Designing a minibinder against a molybdopterin-dependent oxidoreductase

The target is a molybdopterin-dependent oxidoreductase from Candidatus Binatus sp., or possibly one domain of it. The site is a patch of strands and loops with many charged side chains.

Target sequence: MAFVRTRQRSILPALLTLLLCTPANVFAQASPAIALRVSGEVPNHLELSVADIAAFPRQTIRVTDDKGAQVEYGGVPVAEILKKAGAPLGQELKGPNLAVGLVASAPDGYRVLFSLTEFDPAFSDRVILMADRRDGKPLDTREGPLRFIVPGDKRHARWIRGVNVLEVFKGR

Starting binder, 73 residues in three helices: DEEFYEKYGDEIEYEADRFEVQEELYESGIVTDEEVEEFLRNSLNEEKGDPELYEYFKRRFAEFYAEVRRRRR

The predicted pose of the binder on its target:
């Protein structure tokens, strides 16, 4: 499994771009585009490129799509991303942490809500997937580049398309 | 029409939810006129989209389309 780039490590490249008194900032131009941000009430905020996401443990799931066709989505279980962010999954998912949730957002303003328990195998057998492939090919512009696949939901309203922000919060 | 909803299923519902969110953001001043026009242009692609879906959403959100065009006048 390749390591996810974190915000804490990316600060160093910005510091390196100030080594010389030059008008050109060559190192700032080398930063990869961020495809997904993970933020909010988690210890590690993440800024992940497409390559960073592809390097997480991968899985495929077979589902029925919006039009009734059988489709195979490939991607990363959202739980793996949340674990890297330090969300309180596993043994920490108890007591006050049972009120932790997640808002997934897309650039068009679409937003959907999950409880953190929906991502934990102690609470649910289903795998909510951050998909980047459909039937072996990258997602097209209508779905992608990233999409949630939420098996078992009868309506696909939470299968957010173009998702680019995950915000973790504690319910109060 | 029940046959229409059977044909398009959850695609209708997902797109309708996207439009309702955009309508609210626009009315609240969160998105600019340029942003909402791009949303409308891209959401149902007039040239390559399904004309039946395109016409359905033009009617269902006709007041929203009209308001956006009015503000650009």
């Amino acid at each position: 499994m390749a390591f996810v780039r974190t915000r804490q490590r990316s600060i160093l490249p910005a510091l390196l771009t100030l080594l010389l008194c030059t008008p050109a900032n060559v190192f700032a131009q080398a930063s990869p585009a961020i495809a997904l941000r993970v933020s909010g009430e988690v210890p590690n905020h993440l800024e992940l490129s497409v390559a960073d996401i592809a390097a997480f443990p991968r899985q495929t799931i077979r589902v029925t799509d919006d039009k009734g066709a059988q489709v195979e989505y490939g991607g990363v279980p959202v739980a793996e991303i949340l674990k890297k962010a330090g969300a309180p999954l596993g043994q920490e998912l108890k007591g006050p942490n049972l009120a932790v949730g997640l808002v997934a957002s897309a650039p068009d303003g679409y937003r959907v809500l999950f409880s953190l328990t929906e991502f934990d195998p102690a609470f649910s057998d289903r795998v909510i997937l951050m998909a980047d492939r459909r039937d072996g090919k990258p997602l097209d512009t209508r779905e992608g580049p990233l999409r949630f696949i939420v098996p078992g939901d009868k309506r696909h309203a939470r299968w957010i398309r173009g998702v680019n922000v995950l915000e973790v919060f504690k319910g109060r | 029409d029940e046959e229409f909803y059977e044909k398009y299923g959850d695609e209708i519902e997902y797109e309708a939810d996207r439009f309702e969110v955009q309508e609210e953001l626009y009315e609240s001043g969160i998105v600019t006129d340029e942003e909402v026009e791009e949303f409308l242009r891209n959401s149902l692609n007039e040239e390559k989209g399904d004309p039946e879906l395109y016409e359905y959403f033009k009617r269902r959100f006709a007041e929203f389309y009209a308001e956006v065009r009015r503000r650009r006048r």

The site's strands contribute Gly109, Tyr110, Arg111 and Arg147, and its loops include Asp66, Lys67, Asp108, Arg142, Arg155, His156 and Arg161. All structures and binding effects here are computed, and none comes from an experiment. Each step alters the running best and is compared with it. Swapped residues always belong to the binder.

1. What follows from Glu15 to Leu and Val21 to Ile? On helix 1, Glu15 forms a salt bridge with the target's Arg161, and Val21 rests on its Gly109. Predicted affinity falls, and no reliable pose emerges. The lost charge pair or the extra bulk could be responsible.

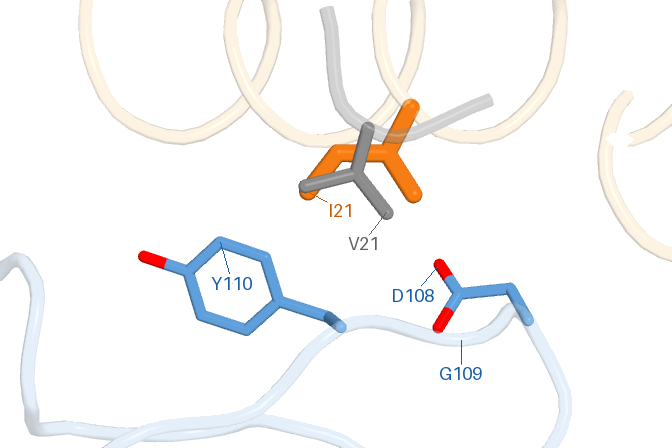
Val21 to Ile beside the target's Asp108, Gly109 and Tyr110, with the old side chain gray, the new one orange and target residues blue. Each close-up shows one of several predicted models, with close polar atoms joined by dashes; the text goes by what most predictions agree on, which may be fewer bonds.

2. How do Gln22 to His and Leu25 to Asn fare? Both helix 1 residues graze the target's Asp108, and Leu25 also brushes its Gly109. The variant ranks worse and cannot be placed with confidence. Such faint contacts do little to explain why.

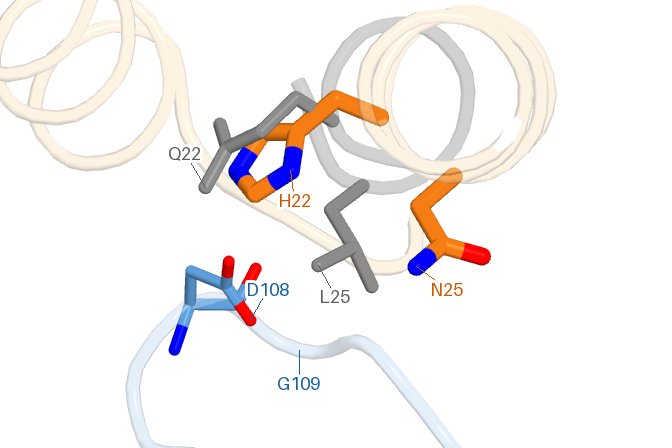
Leu25 to Asn and Gln22 to His near the target's Asp108 and Gly109.

3. What about Glu11 to Asp, Val21 to Gln and Glu46 to Lys? Glu11 pairs with the target's Lys67 and Arg142, Val21 lies on its Gly109, and Glu46 on helix 2 has no lasting contact. Predicted affinity rises, and all three swaps enter the running best. In a shifted pose, Asp11 bridges the target's Arg142 and Arg161, despite nearing Asp66. Gln21 packs on the target's Tyr110 and hydrogen-bonds to Arg111's backbone, while Lys46 skims Thr141 and Arg142. The binder's Glu47 also gains a bridge to Arg142. Better polar pairing probably helps, though no swap is isolated.

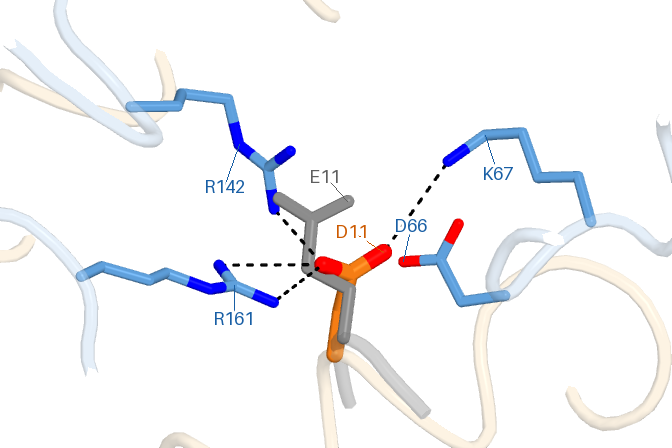
Glu11 to Asp among the target's Asp66, Lys67, Arg142 and Arg161, with the old binder laid onto the new pose.

4. Do Asp10 to Tyr, Glu34 to Ser and Glu67 to Ile matter? Asp10 on helix 1 packs on the target's Asp66 and His156, hydrogen-bonding to the latter, while the glutamates make no steady contact. Predicted affinity is about level, so the running best stays. Tyr10 keeps both packing partners and trades that hydrogen bond for a backbone one with Asp66, perhaps an even exchange.

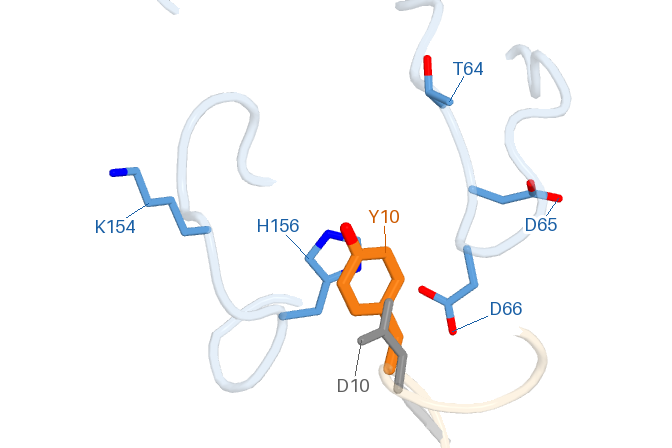
Asp10 to Tyr near the target's Asp66 and His156.

5. What happens with Asp10 to Glu and Arg18 to Leu? Asp10 sits against the target's Asp66 and His156, and Arg18 on helix 1 bridges its Asp108 and packs on Tyr110. Predicted affinity decreases. Glu10 reaches the target's Arg147 and Arg161 but lies near the like-charged Asp66, while Leu18 covers Asp108, Gly109 and Tyr110. The pose moves, and the binder loses its Glu13 bridge to Arg155 and its Gln21 packing on Tyr110, which may outweigh the gains.

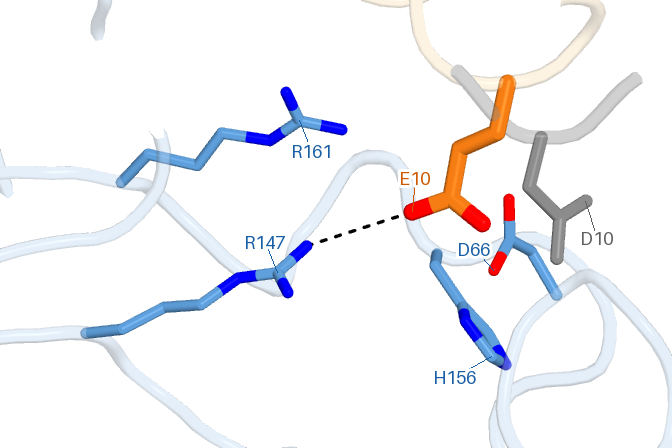
Asp10 to Glu among the target's Asp66, Arg147, His156 and Arg161.

6. And if Arg18 to Leu comes with Glu37 to Ala? Arg18 holds the target's Asp108 and Tyr110, whereas Glu37 on helix 2 has no steady partner. The design ranks about the same and is not kept. Leu18 again lies across the target's Asp108 to Tyr110, and the binder's Gln22 and Asn42 gain hydrogen bonds to the target backbone. These contacts may offset the lost salt bridge.

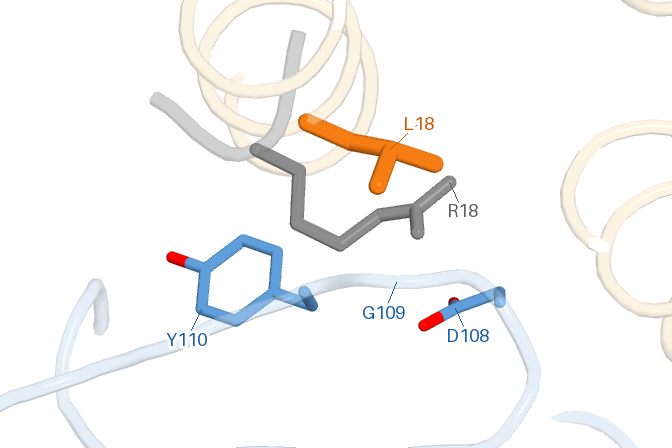
Arg18 to Leu beside the target's Asp108, Gly109 and Tyr110.

7. Where do the reversals Gln21 to Val and Lys46 to Glu lead? Gln21 engages the target's Tyr110 and Arg111 backbone, and Lys46 grazes its Thr141 and Arg142. Predicted affinity falls. Val21 only brushes Gly109 and Tyr110, Glu46 makes no stable contact, and the binder's Glu47 loses Arg142. Since Asp11 remains, at least one of the reversed swaps appears useful.

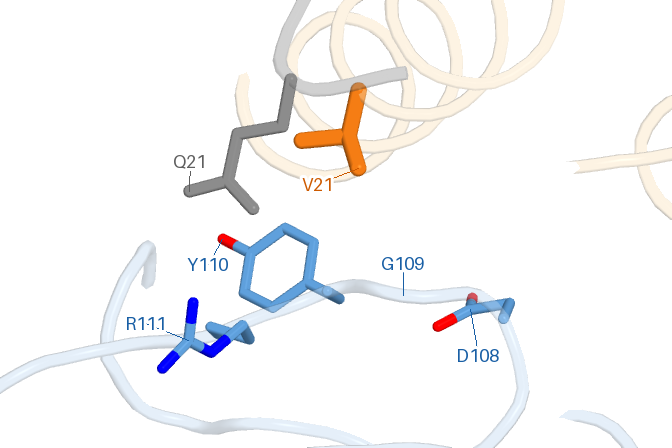
Gln21 to Val beside the target's Asp108, Gly109, Tyr110 and Arg111.

8. What comes of Glu13 to Pro, Tyr14 to Asp, Glu37 to Leu and Leu53 to Phe? On helix 1, Glu13 bridges the target's Arg155, and Tyr14 packs on its Tyr110, Ile160 and Arg161, hydrogen-bonding to Arg161's backbone. Glu37 is free, and Leu53 on helix 3 skims Arg142. Predicted affinity falls steeply, leaving no dependable pose. Proline can disrupt a helix and aspartate cannot replace aromatic packing, so either may contribute.

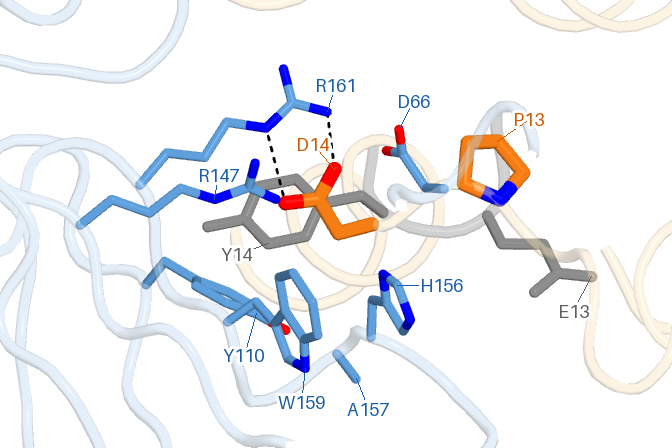
Tyr14 to Asp and Glu13 to Pro near the target's Tyr110, His156, Trp159 and Arg161.

9. What is the effect of Ile12 to Arg, Glu23 to Thr, Glu37 to Gln and Phe64 to Met? Spread over all three helices, none steadily touches the target. The variant ranks far worse. The replacements make no steady contact either, so the interface offers no clear explanation. Changing the hydrophobic Ile12 and Phe64 might disturb the binder's own packing.

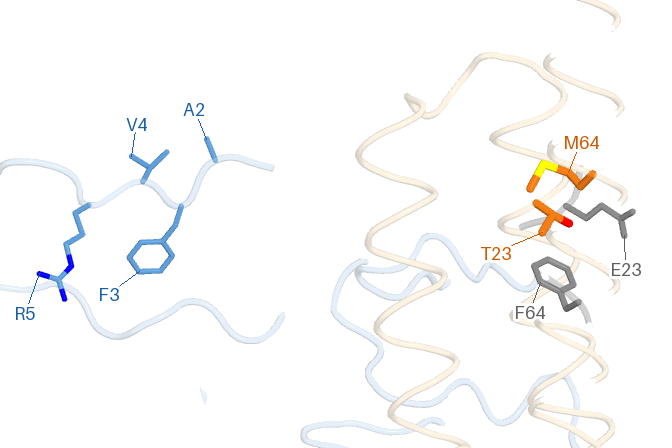
Glu23 to Thr and Phe64 to Met, with the target's Ala2, Phe3, Val4 and Arg5.

10. How does the binder respond to Phe39 to Tyr, Phe64 to Tyr and Arg73 to Tyr? Only Phe39, on helix 2, packs on the target, at Asp108. Predicted affinity decreases. The pose shifts, but Tyr39 keeps that contact and the others gain none, leaving the cause unclear.

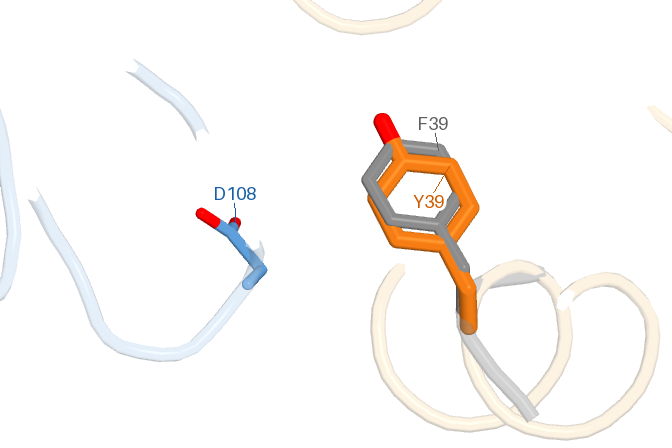
Phe39 to Tyr beside the target's Asp108.

11. What do Phe19 to Leu and Leu25 to Arg bring? Neither helix 1 residue has a steady target contact in the running best. Predicted affinity increases, and both swaps are carried forward. Arg25 packs on the target's Gly109 and hydrogen-bonds to the backbone of Asp108 and Gly109, while Leu19 stays out of contact. Arginine's reach and hydrogen-bond donors plausibly suit this exposed backbone, though Leu19 could help indirectly.

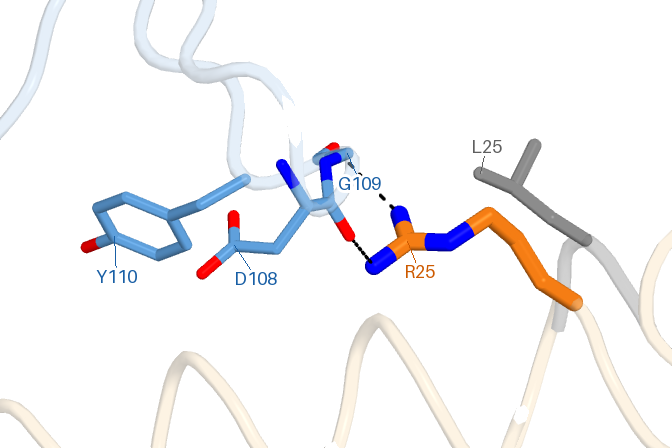
Leu25 to Arg beside the target's Asp108, Gly109 and Tyr110.

12. How about Asp10 to Asn, Glu15 to Asp, Asp17 to Met and Lys46 to Thr? Asp10 meets the target's Asp66 and His156, Glu15 grazes Arg161, Asp17 packs on Tyr110 and bridges Arg155, and Lys46 rests on Arg142. Predicted affinity decreases sharply, and the pose becomes uncertain. Removing acids that face a basic surface may hurt. Since tyrosine is tolerated at position 10, Asp17 is the likelier suspect of the two.

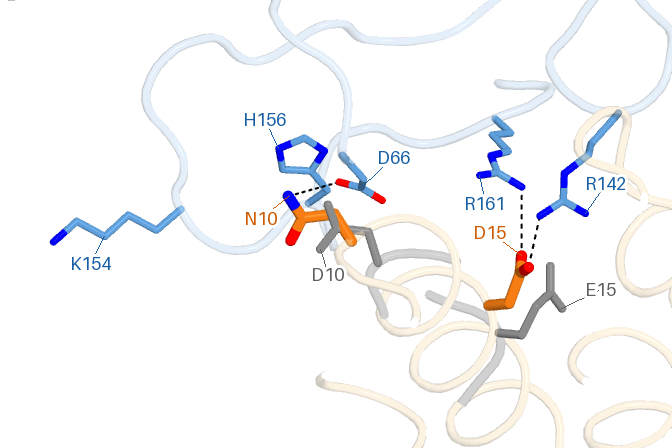
Asp10 to Asn and Glu15 to Asp near the target's Asp66, Arg142, His156 and Arg161.

13. What results from Lys7 to Val, Tyr8 to Arg, Glu13 to Gln and Arg69 to Lys? Lys7 brushes the target's Asp66 and Lys67, Glu13 bridges its Arg155, and the other two lack steady partners. This design ranks worse. Gln13 merely packs on Arg155, Val7 loses touch, and the binder's Asp11 lets go of Arg142. Weaker charge pairing is a possible cause.

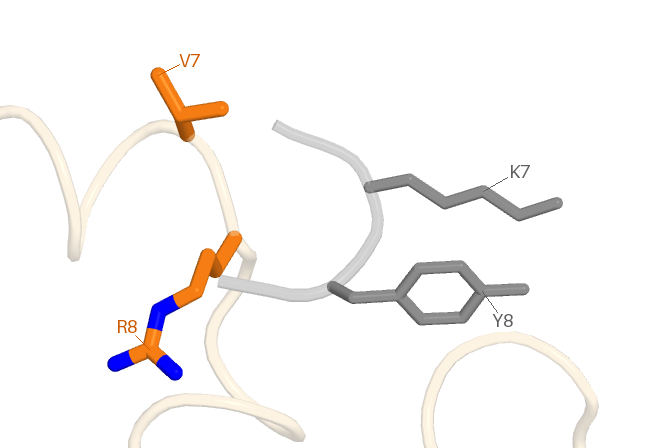
Lys7 to Val and Tyr8 to Arg, with the old binder laid onto the new pose and no target residue close enough to draw.

14. What do Asp10 to Glu, Arg18 to Leu, Gln22 to Ile and Ile30 to Glu do together? Asp10 contacts the target's Asp66 and His156, Arg18 holds Asp108 and Tyr110, Gln22 skims Asp108, and Ile30, in a loop, is free. Predicted affinity rises greatly, making this the running best. Glu10 bridges the target's Arg147 and Arg161 and, unlike in step 5, hydrogen-bonds to His156. Leu18 covers Asp108 to Tyr110, Ile22 only grazes Asp108, and Glu30 pairs with Arg111. The first two swaps ranked worse in step 5, so the gain seems to depend on their new companions or on step 11's changes.

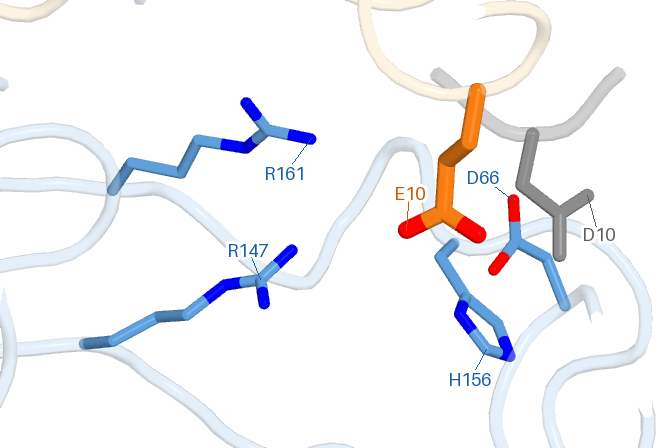
Asp10 to Glu with the target's Asp66, Arg147, His156 and Arg161.

15. What if three side chains shorten, with Glu6 to Asp, Leu18 to Val and Glu30 to Asp? Glu6 brushes the target's Lys67, Leu18 spans its Asp108 to Tyr110, and Glu30 bridges Arg111. Predicted affinity hardly moves, and the running best stands. Asp6 still grazes Lys67, Val18 retains Asp108 and Tyr110, and Asp30 loses its partner. The Arg111 bridge therefore seems dispensable here.

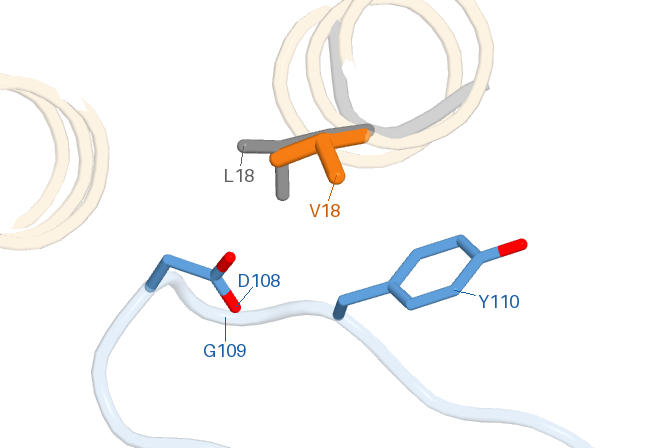
Leu18 to Val beside the target's Asp108, Gly109 and Tyr110.

16. How do Asp11 to Lys and Glu47 to Arg rank? Both acids bridge the target's Arg142, and Asp11 also bridges its Arg161. The variant ranks far worse, with no trustworthy pose. Positive charges facing these arginines probably turn attraction into repulsion.

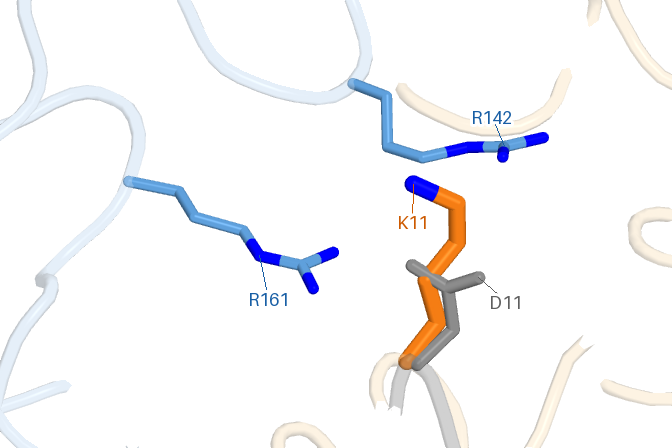
Asp11 to Lys near the target's Arg142 and Arg161, with the variant laid onto the earlier design's pose.

17. What follows from Phe39 to Asn and Ser43 to Val? On helix 2, Phe39 packs on the target's Asp108 and Gly109, and Ser43 grazes Asp108. Predicted affinity falls heavily. Asn39 hydrogen-bonds to Asp108's backbone but leaves Gly109, Val43 makes only light contact, and the binder's Arg25 and Glu30 lose their packing and salt bridge with Arg111. The ring may support this whole edge of the interface, although Val43 could share the blame.

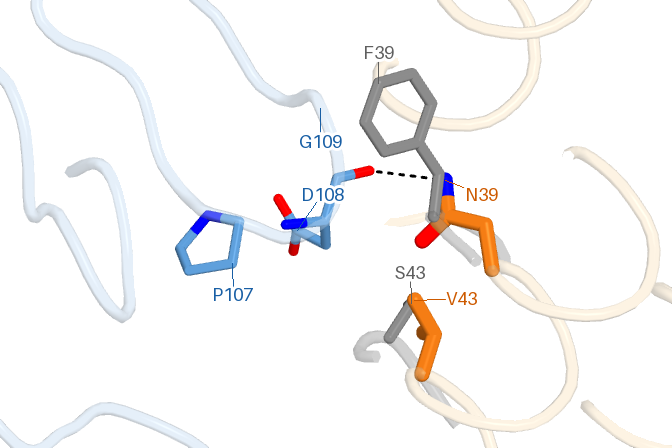
Phe39 to Asn and Ser43 to Val beside the target's Pro107, Asp108 and Gly109.

The overall best is the design from step 14, which also carries the swaps from steps 3 and 11. It ranks far better than the start and has a confidently predicted interface.

Its sequence: DEEFYEKYGEDIEYEADLLEQIEERYESGEVTDEEVEEFLRNSLNKEKGDPELYEYFKRRFAEFYAEVRRRRR

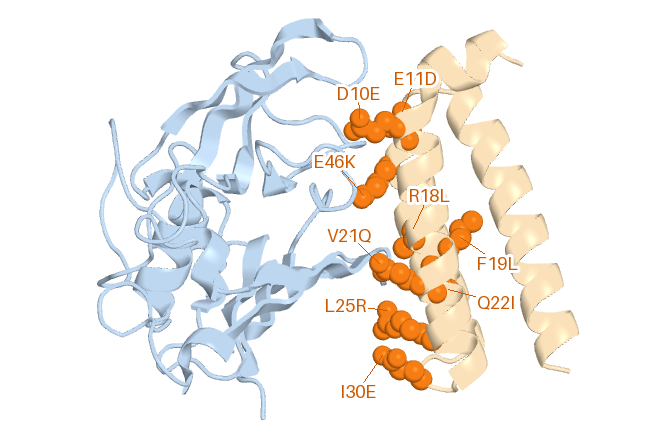
The whole final complex, with the target pale blue, the binder pale orange and side chains that differ from the start as orange spheres.

The predictions favor a binder that offers acids to the target's arginines: Glu10 to Arg147 and Arg161, Asp11 to Arg142 and Arg161, Asp17 to Arg155, and Glu47 and Asp50 to Arg142. For packing, they favor an aromatic Tyr14 against the target's Tyr110, Ile160 and Arg161, and Phe39 against its Asp108 and Gly109, with leucine or valine acceptable at binder position 18. Long polar side chains suit the exposed target backbone, with Gln21 reaching Arg111, Arg25 reaching Gly109, and Lys46 reaching Thr141 and Arg142 while also pairing with Asp108.

They disfavor positive charge at binder positions 11 and 47, proline within helix 1, small polar replacements for Tyr14 or Phe39, and casual changes to hydrophobic residues that may hold the binder together. Because every swap comes in company, these preferences are inferences, and the same swap can fare differently in another setting.